The surface this binder covers on its target, a ribbon-helix-helix domain-containing protein, is mostly helical: a greasy strip edged with charged side chains. The binder is a 65-residue minibinder that lays two helices along it. Every structure and every binding effect described here was computed by a model; none was measured in an experiment.

Target sequence: MKSPVVKRSIVVAGHKTSVSLEEAFWNGMKEISGLRNMTLSELVGEIDGARQQGNLSSAIRLFVLDYFKSRAMAAIQPDKVPAQ

Starting binder sequence: MLSERAREAIEAFRRAIRLFQEAAERVRESGSGEDAREELESFREIVEPFLEFMREFFRRLREAQ

Modelled complex:
């Protein structure tokens, strides 16, 4: 079953920005923001400020994918990932 | 018998695989045009790192068992 693409309006640095992501990516963003104790808008703002791509949706996809890649690696070798 | 850490690692790995598959499907659904080219370029940037991640994860999982 394919995840539907969901369009949301996000306020980033005082600007209303439209972001379209698959539901699985939105769920990942929601999980990450919760773990970091920040709002979804704050997390998107960090990604936008650090992005190297011209497309915010693509930057967010990369960020979420990288997060779960890192989490998987840390869980299998926790002694190589110092607490930060 | 999987340890708790190994089970968590496999769950996070499956999440990463699902997300990679969703990104690939987005490229296929984009069709043609300027938006499709941007989606393809974005996806190309993650393909080789993701394949390397898969190879390394399975290597480490094998060592952890």
């Amino acid at each position: 079953m394919k995840s539907p693409v969901v369009k949301r309006s996000i306020v980033v640095a005082g600007h209303k920005t439209s972001v379209s992501l698959e539901e699985a990516f939105w769920n990942g963003m929601k999980e990450i923001s919760g773990l970091r104790n920040m709002t979804l808008s704050e997390l998107v703002g960090e990604i936008d400020g650090a992005r190297q791509q011209g497309n915010l949706s693509s930057a967010i996809r990369l960020f979420v994918l990288d997060y779960f890649k890192s989490r998987a690696m840390a869980a299998i070798q926790p002694d190589k990932v110092p607490a930060q | 018998m999987l340890s708790e850490r190994a089970r968590e690692a496999i769950e996070a790995f499956r999440r990463a695989i699902r997300l990679f598959q969703e990104a690939a499907e987005r490229v296929r659904e984009s069709g043609s045009g300027e938006d499709a080219r941007e989606e393809l370029e974005s996806f190309r940037e993650i393909v080789e790192p993701f394949l390397e991640f898969m190879r390394e994860f399975f290597r480490r999982l094998r060592e952890a068992q």

The heart of the site was a target helix offering Leu62, Leu65, Phe68, Ala72, Met73 and Ile76, with Ala24 and Phe25 close by. On the binder's first helix, Leu19 reached deepest, touching target Ala24, Phe25, Val64, Leu65 and Phe68, while Ala9, Ala12 and Ala16 lay along the same strip. The second helix added Ile46, Phe50, Phe53 and Phe57. Around the rim, opposite charges paired: binder Arg15 with target Glu31, binder Arg26 with target Glu22, binder Glu29 with target Lys2, and binder Glu39 with target Arg61.

## Mutant 1: Ala9Leu

This replacement, on the binder's first helix, sent computed binding down sharply, and the best design so far was kept. Ala9 had rested on target Ala75 and Ile76. With leucine the model found no settled placement for the binder, so there were no new contacts to read. Leucine's extra bulk was probably too much for this spot.

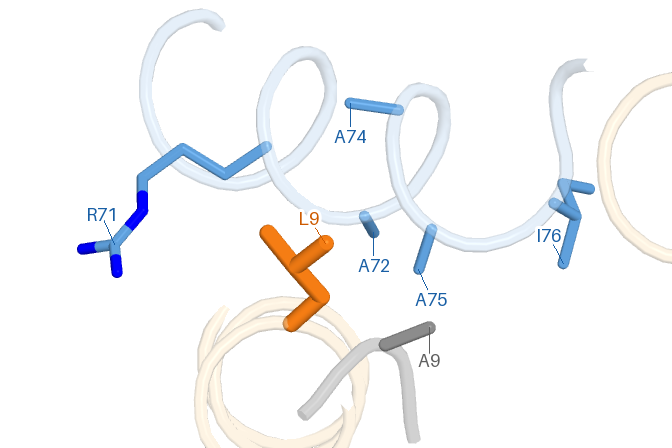
Ala9Leu in close-up, with the old side chain in gray, the new one in orange and target Arg71, Ala72, Ala74, Ala75 and Ile76 in blue. Throughout, dashed lines are the polar contacts of just the one model drawn; some don't hold up in repeat predictions, and the text doesn't count them.

## Mutant 2: Glu38Leu

Here a charged residue on the second helix became a greasy one, and computed binding hardly moved; the best design so far stood. Glu38 had only grazed target Asn55, and Leu38 only grazed Asn55 and Ser58. Binder Arg26 also lost its packing on target Arg61. A side chain this marginal to the interface probably has little influence, whatever its polarity.

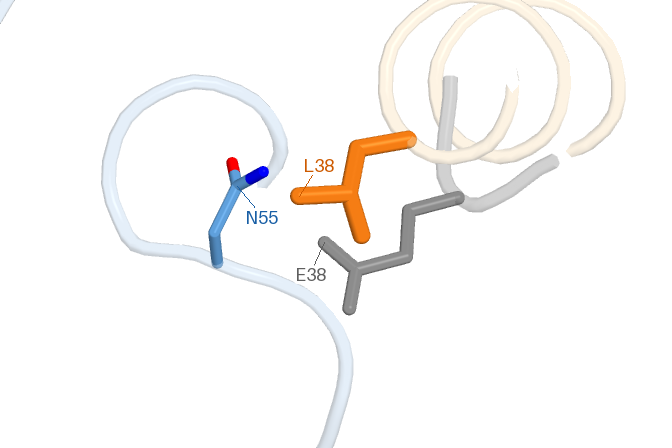
Glu38Leu in close-up, with target Asn55.

## Mutant 3: Arg15Pro

Replacing Arg15, in the first helix, took computed binding plainly down, so the mutant was not carried forward. Arg15 had paired with target Glu31 and packed on Phe68; Pro15 kept only the packing. Nearby, Ala12 lost target Arg71 and Ala16 lost Phe68, while binder Glu22 gained a hydrogen bond to the backbone of target Ala24. The likeliest reason for the drop is the loss of the positive charge facing Glu31, though proline also tends to disturb a helix.

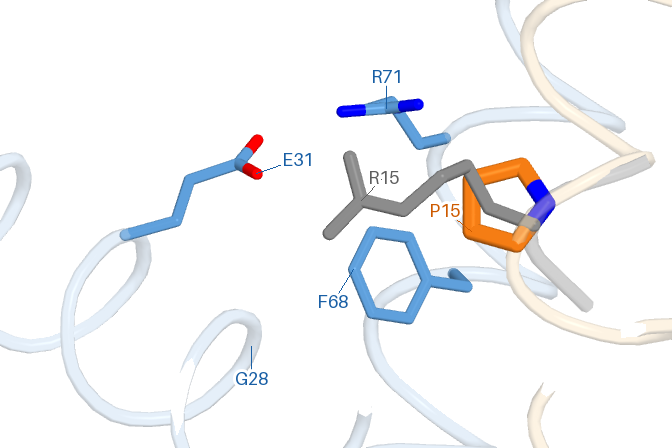
Arg15Pro in close-up, with target Gly28, Glu31, Phe68 and Arg71.

## Mutant 4: Arg60Lys

With this swap of one positive residue for another near the end of the second helix, computed binding stayed about level, and the best design so far was unchanged. Arg60 had packed on target Met73, Ile76 and Gln77 and hydrogen-bonded to Gln77; Lys60 kept only Ile76. Binder Arg5 also came away from target Pro78. The lost contacts were apparently worth little, since the charge alone was preserved.

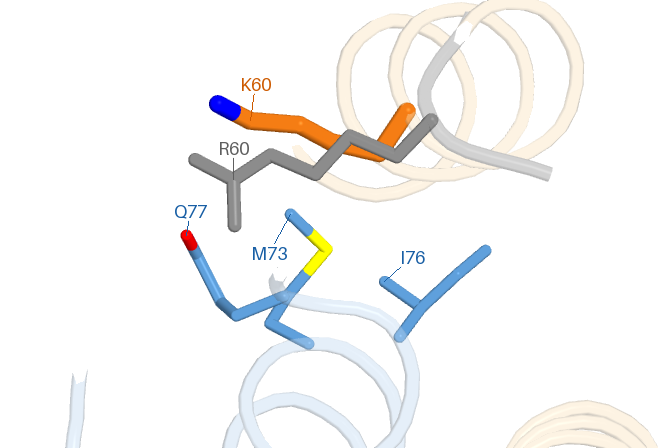
Arg60Lys in close-up, with target Met73, Ile76 and Gln77.

## Mutant 5: Glu56Gly

Removing the whole side chain at position 56 of the second helix left computed binding about where it was, and the replacement was not kept. Glu56 had packed on target Met73, a contact that all but vanished with glycine. Binder Phe50 also lost target Lys69, and Leu61 lost Ile76. Glu56 probably contributed little, as an acidic group gains little from a greasy methionine.

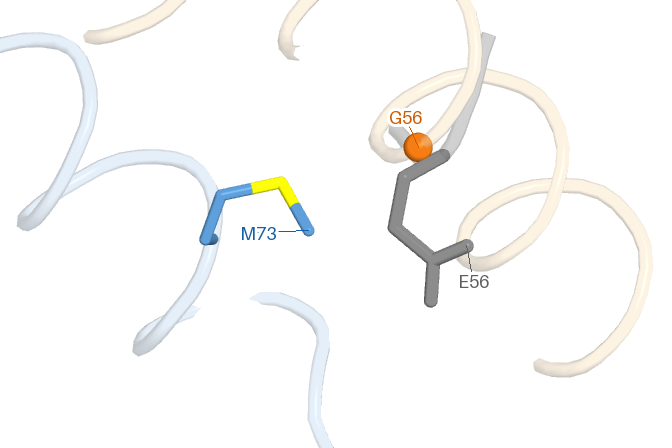
Glu56Gly in close-up, with target Met73.

## Mutant 6: Glu25Asp + Glu56Gln

One replacement shortened an acid on the first helix and the other removed a charge on the second; together they made almost no difference to computed binding. The best design so far remained in place. Asp25 still only brushed target Lys2, as Glu25 had, and Gln56 still packed on Met73. Binder Arg26 exchanged target Arg61 for Val5 and Glu22, and Leu19 lost Val64. Both changes were modest in size, which fits the flat result.

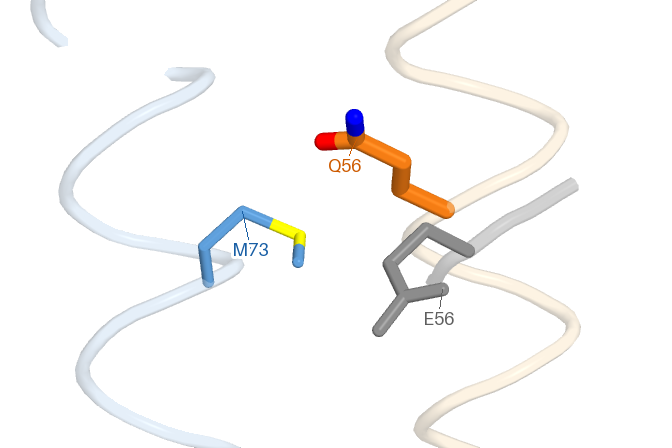
Glu56Gln in close-up, with target Met73.

## Mutant 7: Ala12Leu

At position 12, in the middle of the first helix, a small side chain gave way to a larger greasy one. Computed binding went up clearly, and this mutant became the best design so far. Ala12 had touched target Arg71 and Ala72; Leu12 held both and added Phe68. Binder Glu8 formed a new salt bridge with target Arg71, although Arg26 lost its bridge to target Glu22. The gain probably came from the greater greasy area that leucine buries.

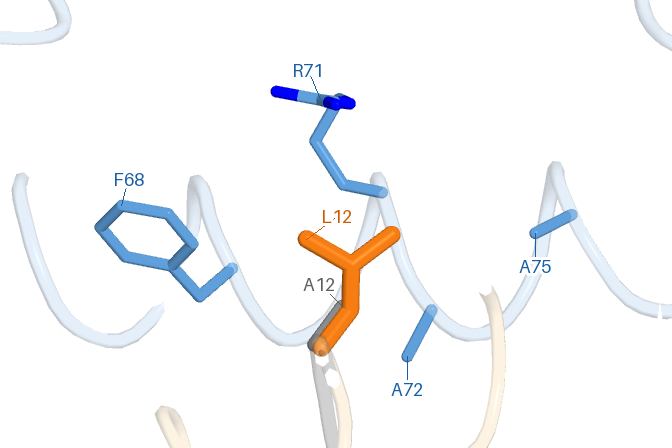
Ala12Leu in close-up, with target Phe68, Arg71, Ala72 and Ala75.

## Mutant 8: Ala23Ile + Phe50Met

This pair, one replacement on each helix, was made on the design carrying Leu12. Computed binding rose by a large margin, and both changes were carried forward. Ala23 had scarcely met target Phe25, whereas Ile23 packed on Phe25 and Arg61. Met50 kept the contacts of Phe50, with target Leu65 and Lys69. The added contacts point towards Ile23, but the two were never tested apart, so the credit cannot be divided.

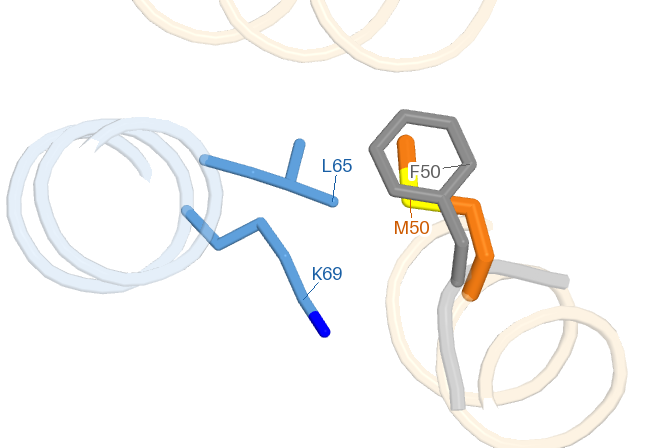
Phe50Met in close-up, with target Leu65 and Lys69.

## Mutant 9: Phe53Tyr

Adding a hydroxyl to this aromatic ring on the second helix made computed binding fall steeply, and the best design so far was retained. Phe53 had packed on target Lys69, Ala72 and Met73; Tyr53 held Met73, gained Ile76 and lost the other two. The first helix was affected as well: Ala16 lost Phe68 and Lys69, and Leu19 lost Phe68. A polar hydroxyl probably sits poorly in such greasy surroundings.

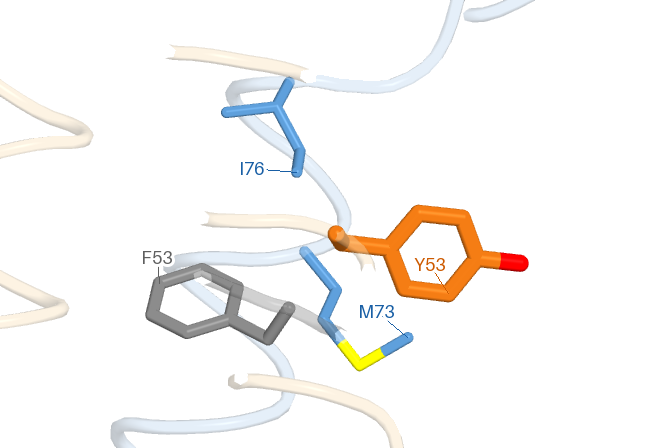
Phe53Tyr in close-up, the old binder laid onto the new pose, with target Met73 and Ile76.

## Mutant 10: Ala9Val + Arg60Gln

One replacement enlarged position 9 on the first helix, and the other took the charge from position 60 on the second. Computed binding dropped heavily, and neither was kept. Val9 still packed on target Ala75 and Ile76, but Gln60 kept only Ile76 of Arg60's three partners, and binder Phe57 lost Ala72 and Met73. Crowding by valine is a plausible cause, but the pair does not show which change did the harm.

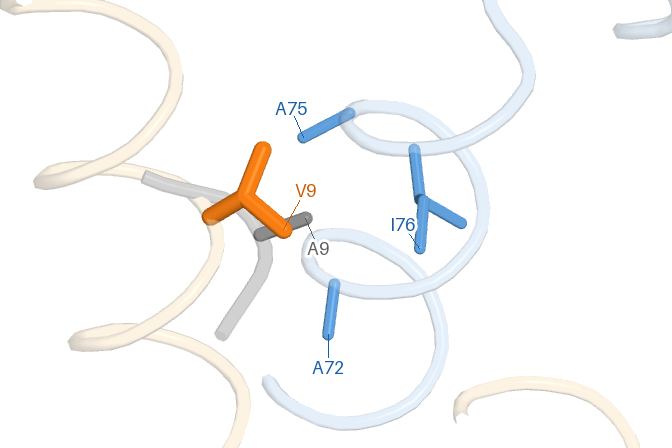
Ala9Val in close-up, with target Ala72, Ala75 and Ile76.

## Mutant 11: Ala9Gly + Ile46Leu

Position 9 was now made smaller, while position 46, on the second helix, exchanged one greasy side chain for another of equal size. Computed binding was essentially unchanged, and the best design so far held. Gly9 merely grazed target Ala72 and Ala75, and Leu46 packed on Leu62 just as Ile46 had. Ala9 is so small that trimming it probably gave up little.

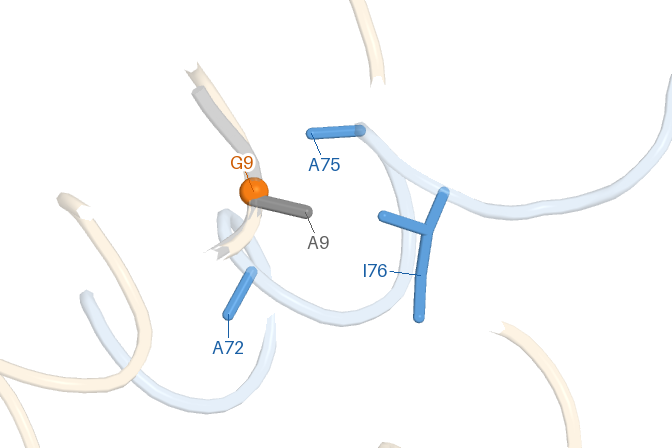
Ala9Gly in close-up, with target Ala72, Ala75 and Ile76.

## Mutant 12: Met1Val + Pro49Glu

The first of these lay in the loop at the binder's start and the second on its second helix. Computed binding showed no real shift, and neither replacement was adopted. Neither Met1 nor Val1 had a steady partner on the target. Pro49 had only skimmed target Lys69, while Glu49 came near Asp66, a like charge. Binder Phe20 lost Leu65 and Met50 lost Lys69. The contacts do not explain why these losses cost nothing.

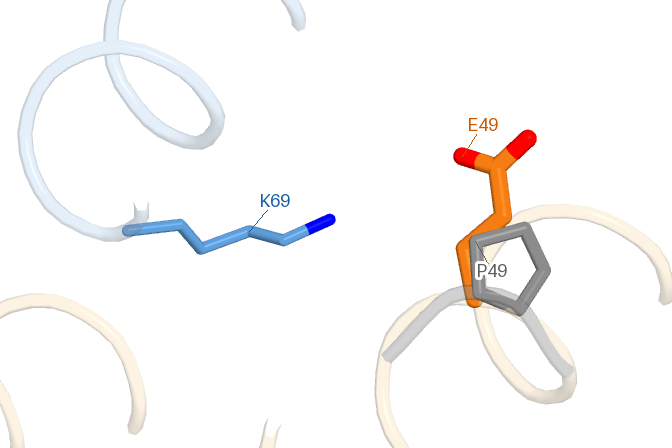
Pro49Glu in close-up, with target Lys69.

## Mutant 13: Phe53Met

Position 53 now received a greasy side chain without a ring, and computed binding went down by a wide margin. The mutant was set aside. Met53 packed on target Met73 alone, losing Lys69 and Ala72. Binder Phe13 gained Ala72 and Ile76, but Ala16 lost Phe68 and Lys69. Flexible methionine probably could not replace the broad, flat face of the phenylalanine ring.

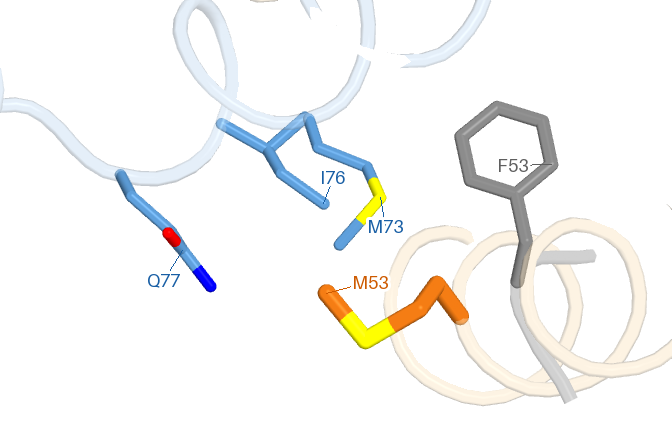
Phe53Met in close-up, the old binder laid onto the new pose, with target Met73, Ile76 and Gln77.

## Mutant 14: Leu19Val + Phe53Leu

Both replacements shrank greasy side chains, one on each helix. Computed binding again suffered a large drop, and the best design so far stayed. Val19 touched only target Phe25 and Leu65, where Leu19 had touched five residues. Leu53 met Met73 and Ile76 but not Lys69 or Ala72. Less greasy contact is the likely reason, though the two losses cannot be separated.

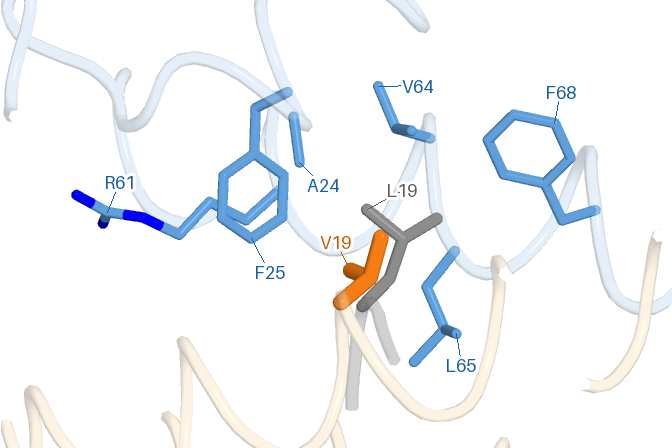
Leu19Val in close-up, with target Ala24, Phe25, Arg61, Val64, Leu65 and Phe68.

## Mutant 15: Ile46Leu

Tried alone, this replacement on the second helix left computed binding about the same, and Ile46 was retained. Both side chains packed on target Leu62. They are equally large and equally greasy, which probably explains why the model saw little to choose between them.

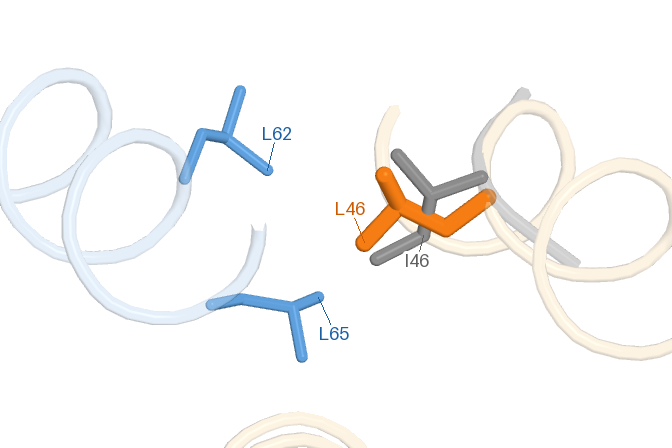
Ile46Leu in close-up, with target Leu62 and Leu65.

## Mutant 16: Leu12Phe

The leucine at position 12 became an aromatic ring, and computed binding held steady; the best design so far kept Leu12. Phe12 packed on the same three target residues, Phe68, Arg71 and Ala72. Either large greasy side chain apparently serves here.

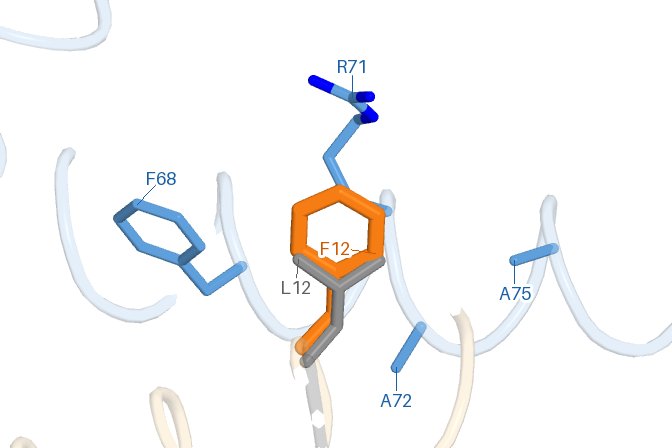
Leu12Phe in close-up, with target Phe68, Arg71, Ala72 and Ala75.

## Mutant 17: Ala9Leu + Ile23Val

This pair enlarged position 9 and trimmed position 23, both on the first helix. Computed binding fell a long way, and neither was carried forward. Leu9 packed on target Ala75 and Ile76, as Ala9 had, but Val23 kept Phe25 and lost Arg61. Elsewhere Leu12 and Ala16 lost Phe68, and Phe57 lost Met73. Bulk at position 9 is the likelier culprit, given the earlier result for Ala9Leu alone; the share due to Val23 is unknown.

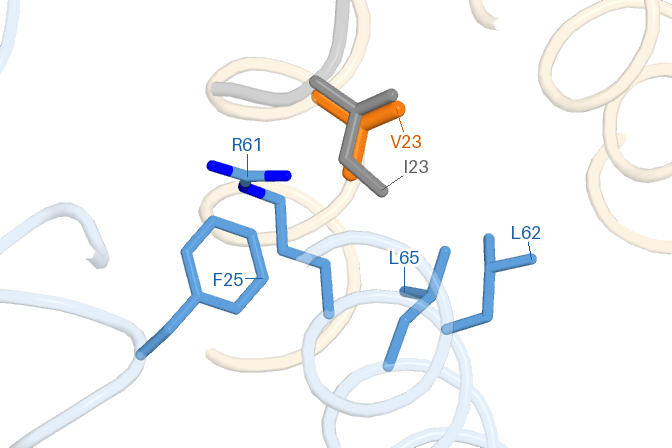
Ile23Val in close-up, with target Phe25, Arg61, Leu62 and Leu65.

## The best design overall

The best design was the one from mutant 8, carrying Ala12Leu, Ala23Ile and Phe50Met. Its computed binding was far above that of the starting design.

Final binder sequence: MLSERAREAIELFRRAIRLFQEIAERVRESGSGEDAREELESFREIVEPMLEFMREFFRRLREAQ

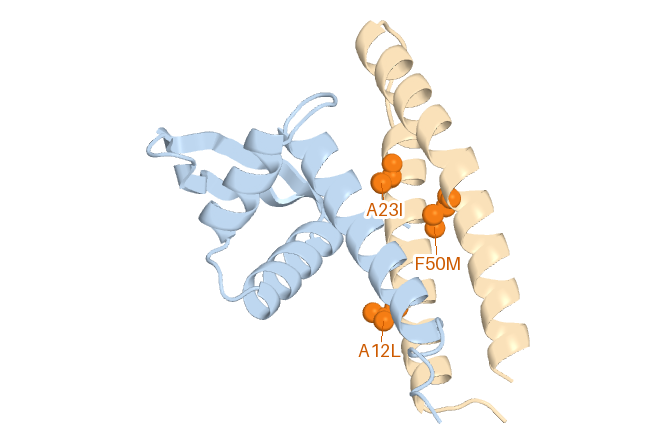
The whole final complex, with the target in pale blue, the binder in pale orange and the side chains that differ from the start as orange spheres.

## What this target wants from a binder

The predictions favor two helices that press greasy side chains onto the target strip running from Leu62 to Ile76. Position 12 should be large and greasy: leucine improved on alanine, and phenylalanine matched leucine. Position 53 should stay phenylalanine, since tyrosine and methionine each cost a great deal, and leucine did poorly alongside Leu19Val. Leu19 has the widest contacts and is best left alone, although it was never tested singly. Isoleucine at 23 and methionine at 50 are favored as a pair, with their separate shares unknown.

Position 9 needs a small residue. Leucine there was costly by itself, valine was part of a failed pair, and glycine was tolerated alongside Ile46Leu. At the rim, a positive residue at 15 suits target Glu31, and proline there is best avoided. Positions 38, 46 and 56 accepted the changes tried, and position 60 accepted lysine, so they offer room to adjust other properties, with little predicted gain in binding.